The most distinctive residue of the site was a glutamate, an acid set on a helix among largely nonpolar neighbours. It belonged to a bacterial protein with a HotDog ACOT-type domain, the fold of many acyl-CoA thioesterases, and the binder brought against it was a nanobody. Both chains were numbered sequentially from their first residue, without an antibody numbering scheme.

The target sequence was: MEKVTSNICKTKDIGTYGNLFGGVMLAWVDEAAGIYAMKKTGEKHMVTLRFGEVLFRKPVKVGDIVEFYCGNGKVGNSSFSFDIKAVVDGIDVFSTDCTLVALDSEGRPKTIDQK

The starting nanobody sequence was: EVQLQESGGGLVQAGGSLRLSCAASGSSISFAILGWYRQAPGKQREVVAVILRSGITNYVDSVKGRFTISRDNAKNTVYLQMNSLKPEDTAVYYCNVRIFRRGVREEWGKGTLVTVSS

The glutamate was Glu31 of the target. Beside it on the helices lay Asp30, also acidic, and the nonpolar Leu26, Ala27, Ile35 and Met38, while a neighbouring strand supplied His45, Val47, Thr48 and Phe51. In the starting design, Arg98 of the binder's third loop (CDR3) formed a salt bridge with Glu31, and Phe100 lay across the helix from Glu31 to Met38. From the second loop (CDR2), Arg53 paired with Asp30 and Leu52 filled the space beside Leu26 and Ala27. Ile33 of the first loop (CDR1) touched Ala27, Asp30 and Glu31. The structures and the outcomes reported here all came from computation; no binding was measured in an assay.

The first round combined two substitutions, Phe31→Leu in CDR1 and Phe100→Ile in CDR3. Predicted binding was improved, and both were carried into the parent sequence. Phe31 had rested on the target's Val47, whereas Leu31 met His45. Ile100 kept the contacts of Phe100 with Glu31, Ile35 and Met38 but gave up Gly34. Val104 gained Ile35, yet Arg101 lost its hydrogen bonds to His45 and the Lys44 backbone, and Glu106 lost its salt bridge with Lys12. The contacts alone did not explain the gain, and the two substitutions were not separated.

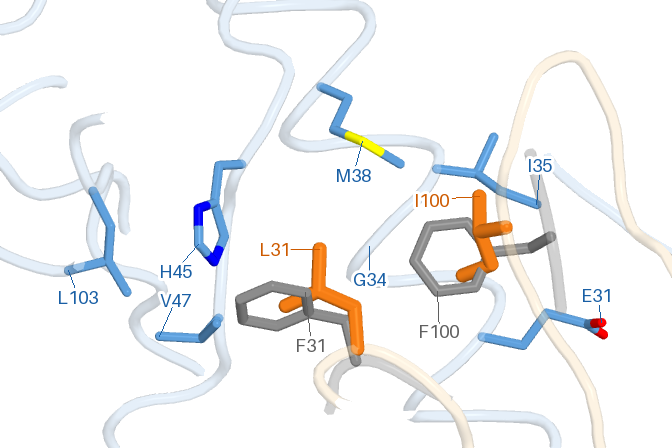
Leu31 and Ile100 (orange) in place of Phe31 and Phe100 (gray), near the target's Glu31, Ile35, Met38, His45 and Val47 (blue). Only one of the repeated predictions is pictured each time, with dashes for its possible hydrogen bonds; only those that persist from model to model count as bonds in the text.

In the next round, Ser54→Leu and Asn58→Pro in CDR2 were joined by Ile100→Tyr in CDR3. The set improved predicted binding again and was adopted whole. Ser54 had touched only Thr48 of the target; Leu54 reached Thr48, Arg50 and Phe51. Pro58 kept the contacts of Asn58 with Phe21 and Gly23, and Tyr100 was left with Ile35 alone. Elsewhere, Leu52 lost Asp30, Ile56 lost Phe51, and Arg53 lost a hydrogen bond to the Met46 backbone. The larger nonpolar surface of Leu54 probably helped, although no variant isolated it.

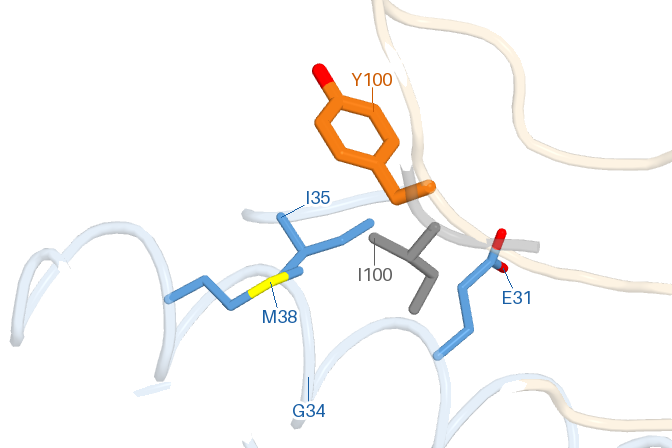
Tyr100 in place of Ile100, near Glu31, Gly34, Ile35 and Met38 of the target.

Three substitutions followed together: Leu31→Asp in CDR1, with Arg53→His and Tyr59→Met in CDR2. Predicted binding was strongly reduced, and the parent sequence stayed as it was. Asp31 made only slight contact with His45, which Leu31 had covered more fully. His53 kept its backbone hydrogen bond to Asp30 and still lay against that residue, but the bond from the Arg53 side chain to the Asp30 backbone was gone. Residue 59 merely grazed Phe21 in either form. Small gains by Leu54 at Leu49 and Tyr100 at Glu31 did not offset this. A charged aspartate was probably a poor replacement for a nonpolar side chain at position 31, but the shares of the three changes remained unknown.

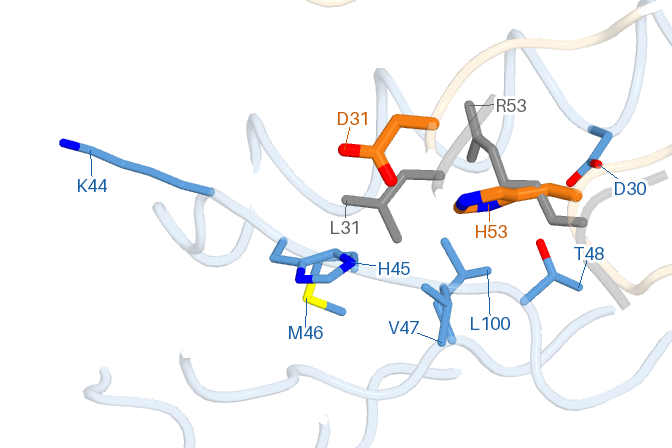
Asp31 and His53 in place of Leu31 and Arg53, near Asp30, His45, Met46 and Val47 of the target.

The pair Val50→Phe in CDR2 and Tyr100→Leu in CDR3 was tried next. It reduced predicted binding and was not kept. Phe50 in fact made more contact than Val50, reaching Val24 and Ala27 where valine had only brushed Gly23. Leu100 likewise touched Glu31, Gly34 and Met38, whereas Tyr100 had touched Ile35. Arg53 also gained a hydrogen bond to the Met46 backbone. Against these gains, Val47 of the binder lost Asp13, and Arg98 lost its hydrogen bond to Asn7. One possible reading is that the bulk of Phe50 disturbed neighbouring contacts, but the pair was never split.

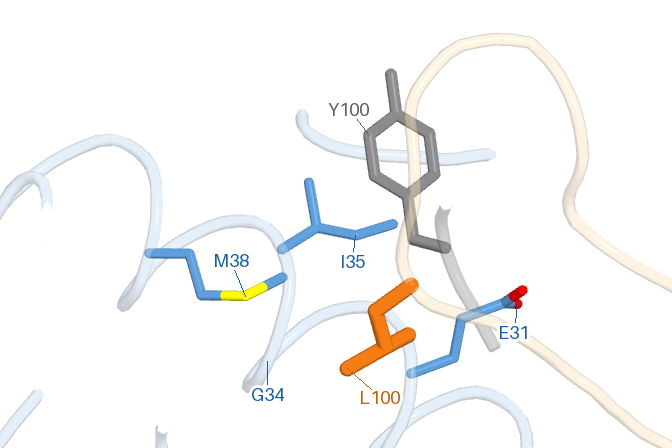
Leu100 in place of Tyr100, near Glu31, Gly34, Ile35 and Met38 of the target.

A further round brought together Ile33→Pro in CDR1 and Val50→Ile and Tyr59→Arg in CDR2. Predicted binding was again reduced, and the parent sequence was retained. Ile33 had touched Ala27, Asp30 and Glu31; Pro33 kept only Ala27. Ile50 settled more firmly on Gly23, while Arg59 grazed Phe21 just as tyrosine had. New contacts appeared from Leu54 to Leu49 and from Arg98 to Trp28, and Glu106 regained its salt bridge with Lys12. The loss of nonpolar surface at position 33 may have outweighed them, though three changes were made at once.

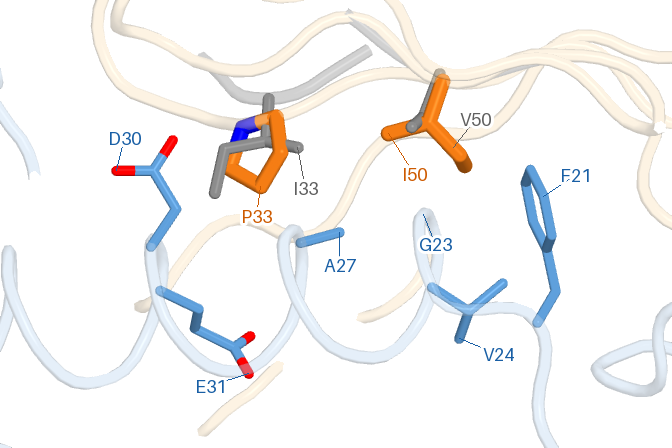
Pro33 and Ile50 in place of Ile33 and Val50, near Gly23, Ala27, Asp30 and Glu31 of the target.

Ile99→Thr, in CDR3, was tested alone. It reduced predicted binding and was set aside. Neither side chain held a lasting contact with the target, so the interface did not explain the result. Ile99 may have supported the loop from within the nanobody, a role for which the more polar threonine would be less suited.

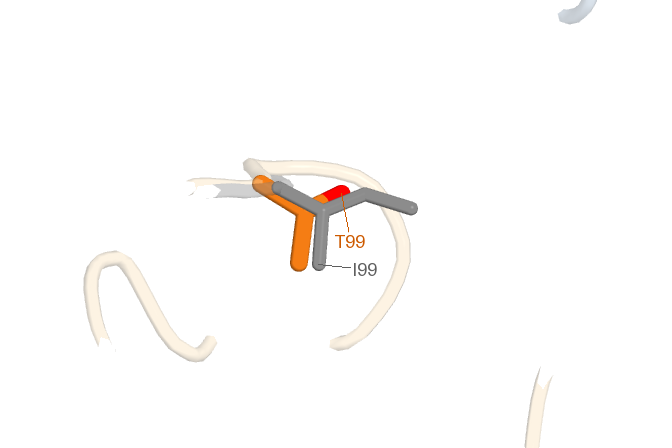
Thr99 in place of Ile99, with no target residue close enough to be drawn.

Val50→Ala in CDR2 was then combined with Tyr100→Phe and Glu106→Gly in CDR3. The result was a strong reduction in predicted binding, and none of the three was retained. The model did not place this variant reliably, so its new contacts could not be read. In the parent sequence, Val50 had brushed Gly23, Tyr100 had rested on Ile35, and Glu106 had lain close to Lys12. Removing the acid opposite that lysine may have cost some attraction, but the round could not assign the loss to any one position.

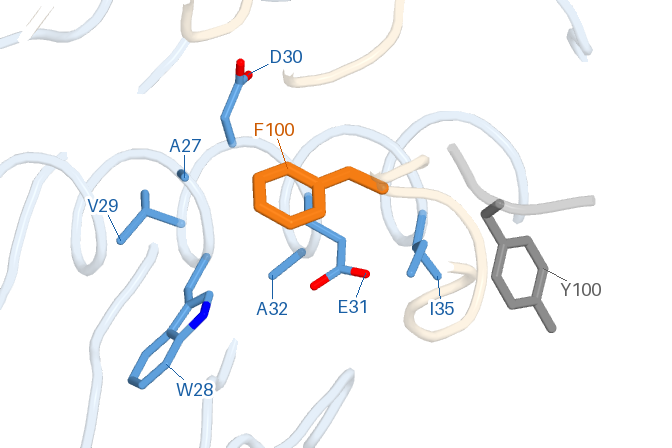
Phe100 in place of Tyr100, laid onto the earlier design's pose near Ala27, Asp30, Glu31 and Ile35 of the target.

The next pair was Arg53→Thr in CDR2 and Arg102→Ser in CDR3. Predicted binding was improved, and both joined the parent sequence. Thr53 kept the backbone hydrogen bond to Asp30 and added hydrogen bonds to Asp30 and Thr48, in place of arginine's bond to the Asp30 backbone. Leu52 also regained Asp30. Position 102 had no steady contact before or after. A short polar side chain seemed to suit the space beside Asp30 and Thr48, although a contribution from Ser102 could not be excluded.

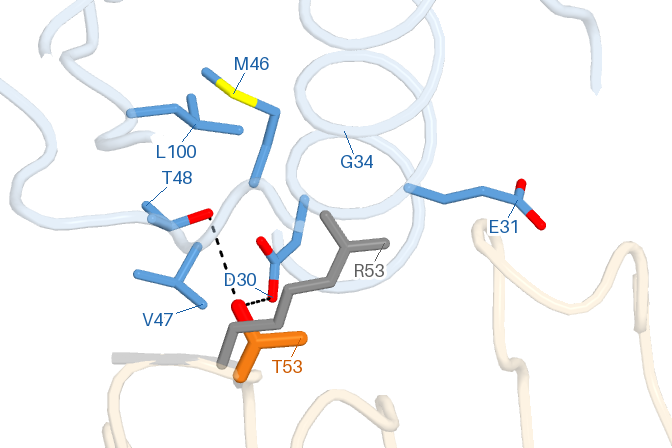
Thr53 in place of Arg53, near Asp30, Met46 and Thr48 of the target.

Leu31→Ala, in CDR1, was the only substitution of the following round. Predicted binding was reduced, and leucine was retained. Leu31 had by then lain against Val47, a contact that Ala31 did not replace. Arg101 gained a hydrogen bond to the Met46 backbone, evidently without making up the difference. The simplest inference was that alanine was too small to cover the nonpolar surface at Val47.

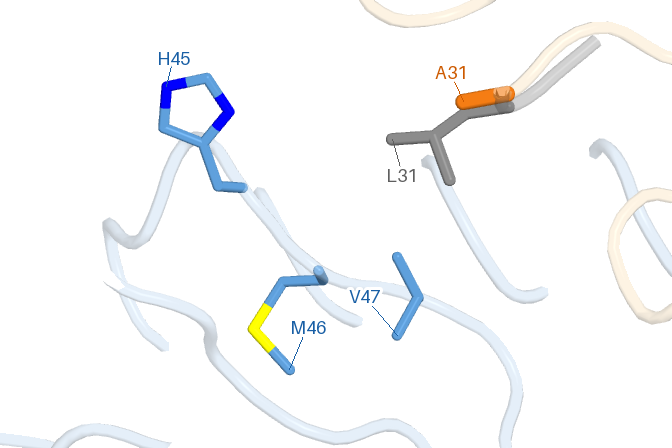
Ala31 in place of Leu31, near His45, Met46 and Val47 of the target.

Thr53→Asn was likewise made alone, in CDR2. It strongly reduced predicted binding, and threonine stayed. Asn53 kept the backbone hydrogen bond to Asp30 but lost the other bonds, to Asp30 and Thr48, along with threonine's close contact with Asp30. Leu31 also lost Val47 and Leu52 lost Asp30, while Leu54 gained Leu49. Asparagine is polar too, so polarity alone was evidently not enough; its different size and shape probably fitted this place less well.

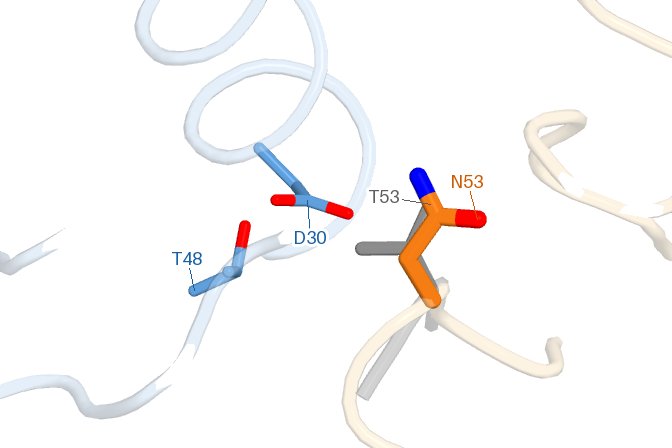
Asn53 in place of Thr53, near Asp30 and Thr48 of the target.

Arg101→Met, in CDR3, was another single substitution. Predicted binding was improved, and Met101 entered the parent sequence. Arg101 had lain against Met38 and His45 and formed a hydrogen bond to His45. Met101 kept only the contact with His45. Since contacts were lost, the list did not account for the gain; possibly the uncharged methionine was less costly to bury than arginine.

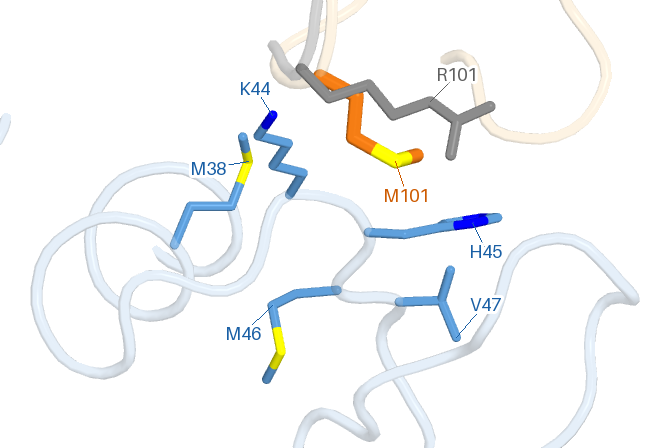
Met101 in place of Arg101, near Met38, Lys44, His45 and Met46 of the target.

Leu54→Ser in CDR2 was next paired with Tyr100→Phe in CDR3. The pair strongly reduced predicted binding and was rejected. Ser54 held only Thr48, without leucine's contacts to Arg50 and Phe51. Tyr100 had by this stage touched Gly34 and Met38 and formed a hydrogen bond to the Met46 backbone. Phe100 lay across Glu31, Gly34, Ile35 and Met38 but could not make that bond, because it lacks the hydroxyl group. Arg98 also lost its packing against Glu31. The losses at both positions plausibly contributed, in unknown proportion.

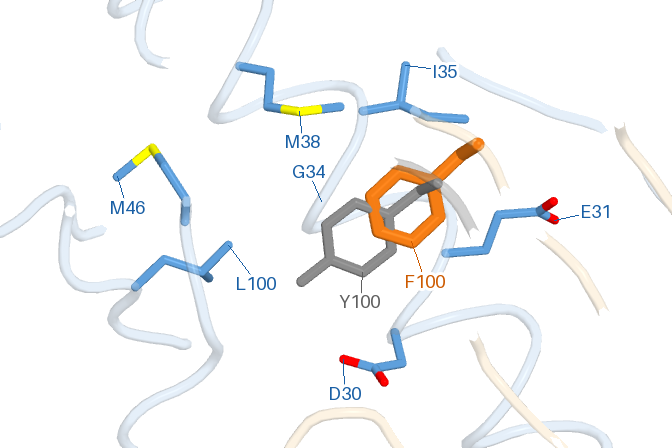
Phe100 in place of Tyr100, near Glu31, Gly34, Ile35, Met38 and Met46 of the target.

Ile33→Leu in CDR1 was combined with Leu52→Ala and Thr53→Ile in CDR2. Predicted binding was strongly reduced, and the parent sequence was unchanged. No dependable placement was obtained, which left only the former contacts to consider: Ile33 with Ala27, Asp30 and Glu31; Leu52 with Leu26, Ala27 and Asp30; and Thr53 with Asp30. Alanine offers much less nonpolar surface than leucine, which may have contributed, but the effects were not separable.

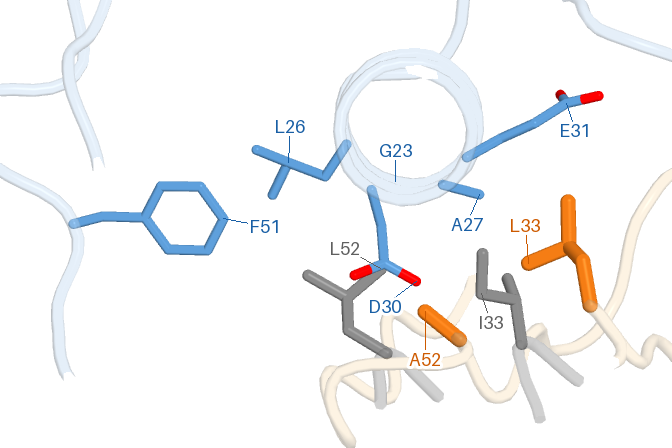
Leu33 and Ala52 in place of Ile33 and Leu52, near Leu26, Ala27, Asp30 and Glu31 of the target.

The next set comprised Leu52→Arg and Tyr59→Arg in CDR2 and Arg98→Glu in CDR3. It strongly reduced predicted binding and was discarded. The variant's pose was again too uncertain for its contacts to be described. Arg98 had formed a salt bridge with Glu31 and a hydrogen bond to Asn7, and Leu52 had filled the space by Leu26 and Ala27. A glutamate at position 98 would be expected to repel Glu31, although the two new arginines could also have contributed.

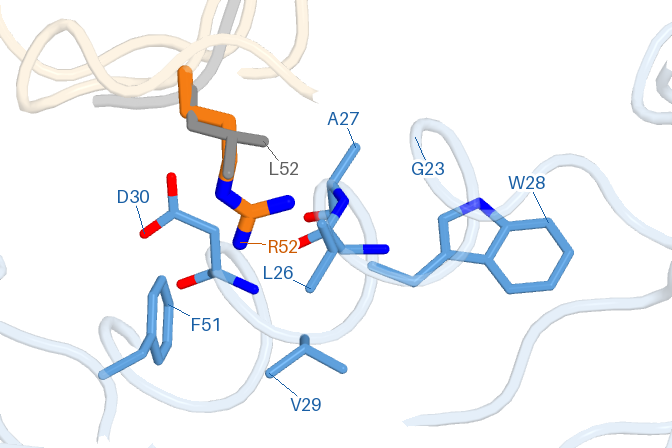
Arg52 in place of Leu52, laid onto the earlier design's pose near Leu26, Ala27 and Asp30 of the target.

Leu54→Ser in CDR2 and Met101→Arg in CDR3 were then introduced together. Both restored residues of the starting design, and predicted binding was strongly reduced; neither was kept. Ser54 again touched Thr48 but not Arg50 or Phe51, and Arg101 moved from His45 to Met38. Ile56 recovered a contact with Phe51. The lost nonpolar surface at position 54 was a likely contributor, but the pair left its share undetermined.

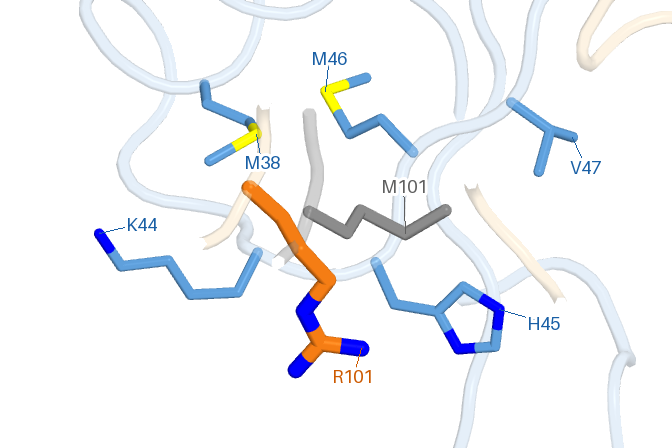
Arg101 in place of Met101, near Met38, Lys44, His45 and Met46 of the target.

Ile33→Met in CDR1, Pro58→Phe in CDR2 and Val104→Ile in CDR3 formed the following set. Predicted binding was strongly reduced, and the parent sequence stood. The model gave no trustworthy position for the new side chains. Ile33 had touched Ala27, Asp30 and Glu31, and Pro58 had touched Phe21 and Gly23, whereas Val104 had made no steady contact. The much larger phenylalanine may have crowded the site at position 58, but this could not be tested from the set.

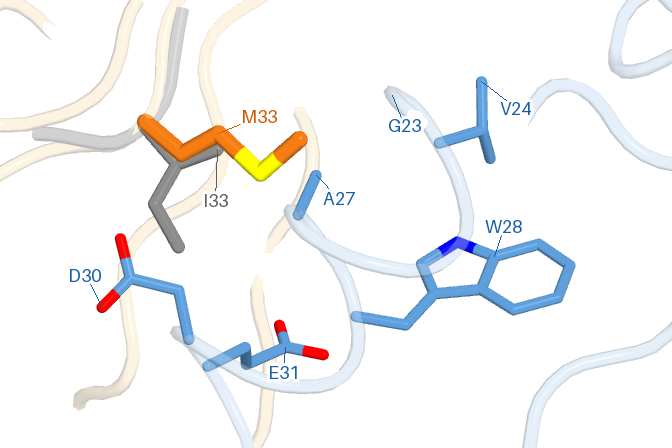
Met33 in place of Ile33, laid onto the earlier design's pose near Ala27, Asp30 and Glu31 of the target.

Tyr100→Gln, in CDR3, was made alone. Predicted binding was strongly reduced, and tyrosine was kept. Gln100 formed a hydrogen bond to Glu31 and touched Ile35, but the contacts with Gly34 and Met38 and the bond to the Met46 backbone disappeared. Met101 lost His45, and Arg105 lost its salt bridge with Glu31. Glutamine has no aromatic ring, which probably made it a weaker partner for the nonpolar part of the helix.

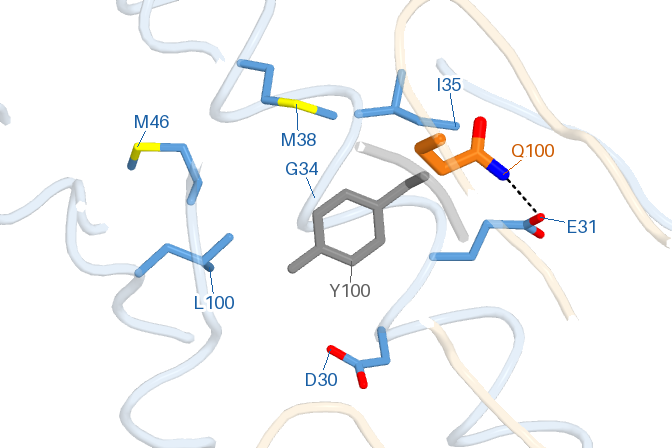
Gln100 in place of Tyr100, near Glu31, Gly34, Ile35, Met38 and Met46 of the target.

Ile33→Phe in CDR1 and Arg98→His in CDR3 were tried as a pair. Predicted binding was strongly reduced, and both were rejected. The pose was unreliable, so only the earlier contacts were informative: Ile33 with Ala27, Asp30 and Glu31, and Arg98 with Asn7 and Glu31. Histidine carries a positive charge less dependably than arginine and may have paired less well with Glu31, but the contribution of Phe33 was not isolated.

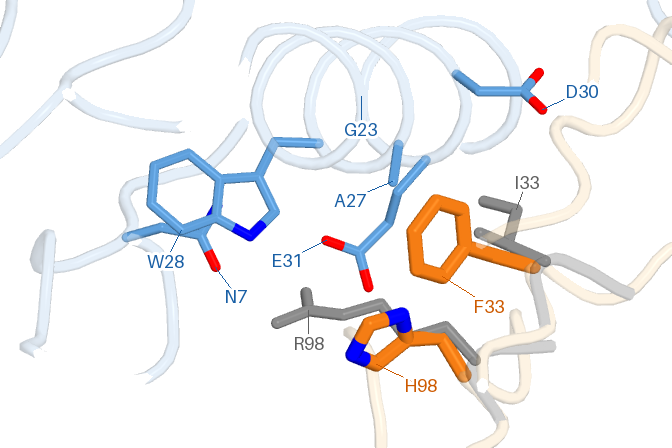
Phe33 and His98 in place of Ile33 and Arg98, laid onto the earlier design's pose near Asn7, Ala27, Asp30 and Glu31 of the target.

The best design was therefore the parent sequence formed when Met101 was adopted. Its predicted binding was strongly improved over the starting design, and its modelled interface was confident. It carried Leu31, Thr53, Leu54, Pro58, Tyr100, Met101 and Ser102.

The final nanobody sequence was: EVQLQESGGGLVQAGGSLRLSCAASGSSISLAILGWYRQAPGKQREVVAVILTLGITPYVDSVKGRFTISRDNAKNTVYLQMNSLKPEDTAVYYCNVRIYMSGVREEWGKGTLVTVSS

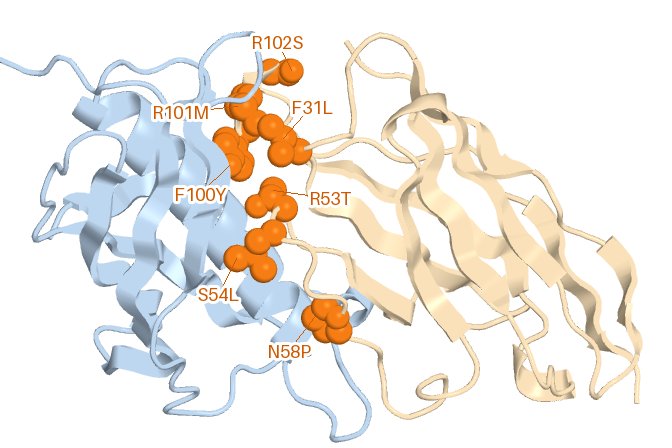
The whole final complex, with the target in pale blue, the binder in pale orange and the side chains that differ from the start as orange spheres.

Taken together, the predictions favoured a binder that matched the target's acids with polar or positive groups and covered the surfaces between them with nonpolar side chains. Arg98 was the main partner of Glu31, with Arg105 forming a second salt bridge to it. Glutamate and histidine at position 98 both accompanied strong reductions, though always alongside other changes. Beside Asp30, position 53 favoured threonine: asparagine alone was strongly unfavourable, and histidine and isoleucine fared no better within sets.

Position 100 favoured tyrosine, which combined an aromatic ring over Gly34 and Met38 with a hydrogen bond to the Met46 backbone. Glutamine alone was strongly unfavourable there, while the evidence against leucine and phenylalanine came only from combinations. Position 31 favoured leucine over alanine, and probably over aspartate. Position 101 favoured methionine over arginine when tested alone. Leu54 entered with a successful set, and both sets that returned it to serine were strongly unfavourable, which supported a sizeable nonpolar side chain facing Arg50 and Phe51.

Ile33 and Leu52 filled the nonpolar space around Ala27. No set that replaced either was favourable, so both are best left alone, although neither was tested singly. The same caution applies to Val50, where larger and smaller residues alike appeared only in unfavourable sets, and to Pro58 beside Phe21. Ile99 also merits keeping despite its lack of target contact, since threonine alone reduced predicted binding. For this target, the predictions advised against placing an acid opposite Glu31, trimming the nonpolar side chains at positions 31 and 54, or judging a substitution by its number of contacts alone.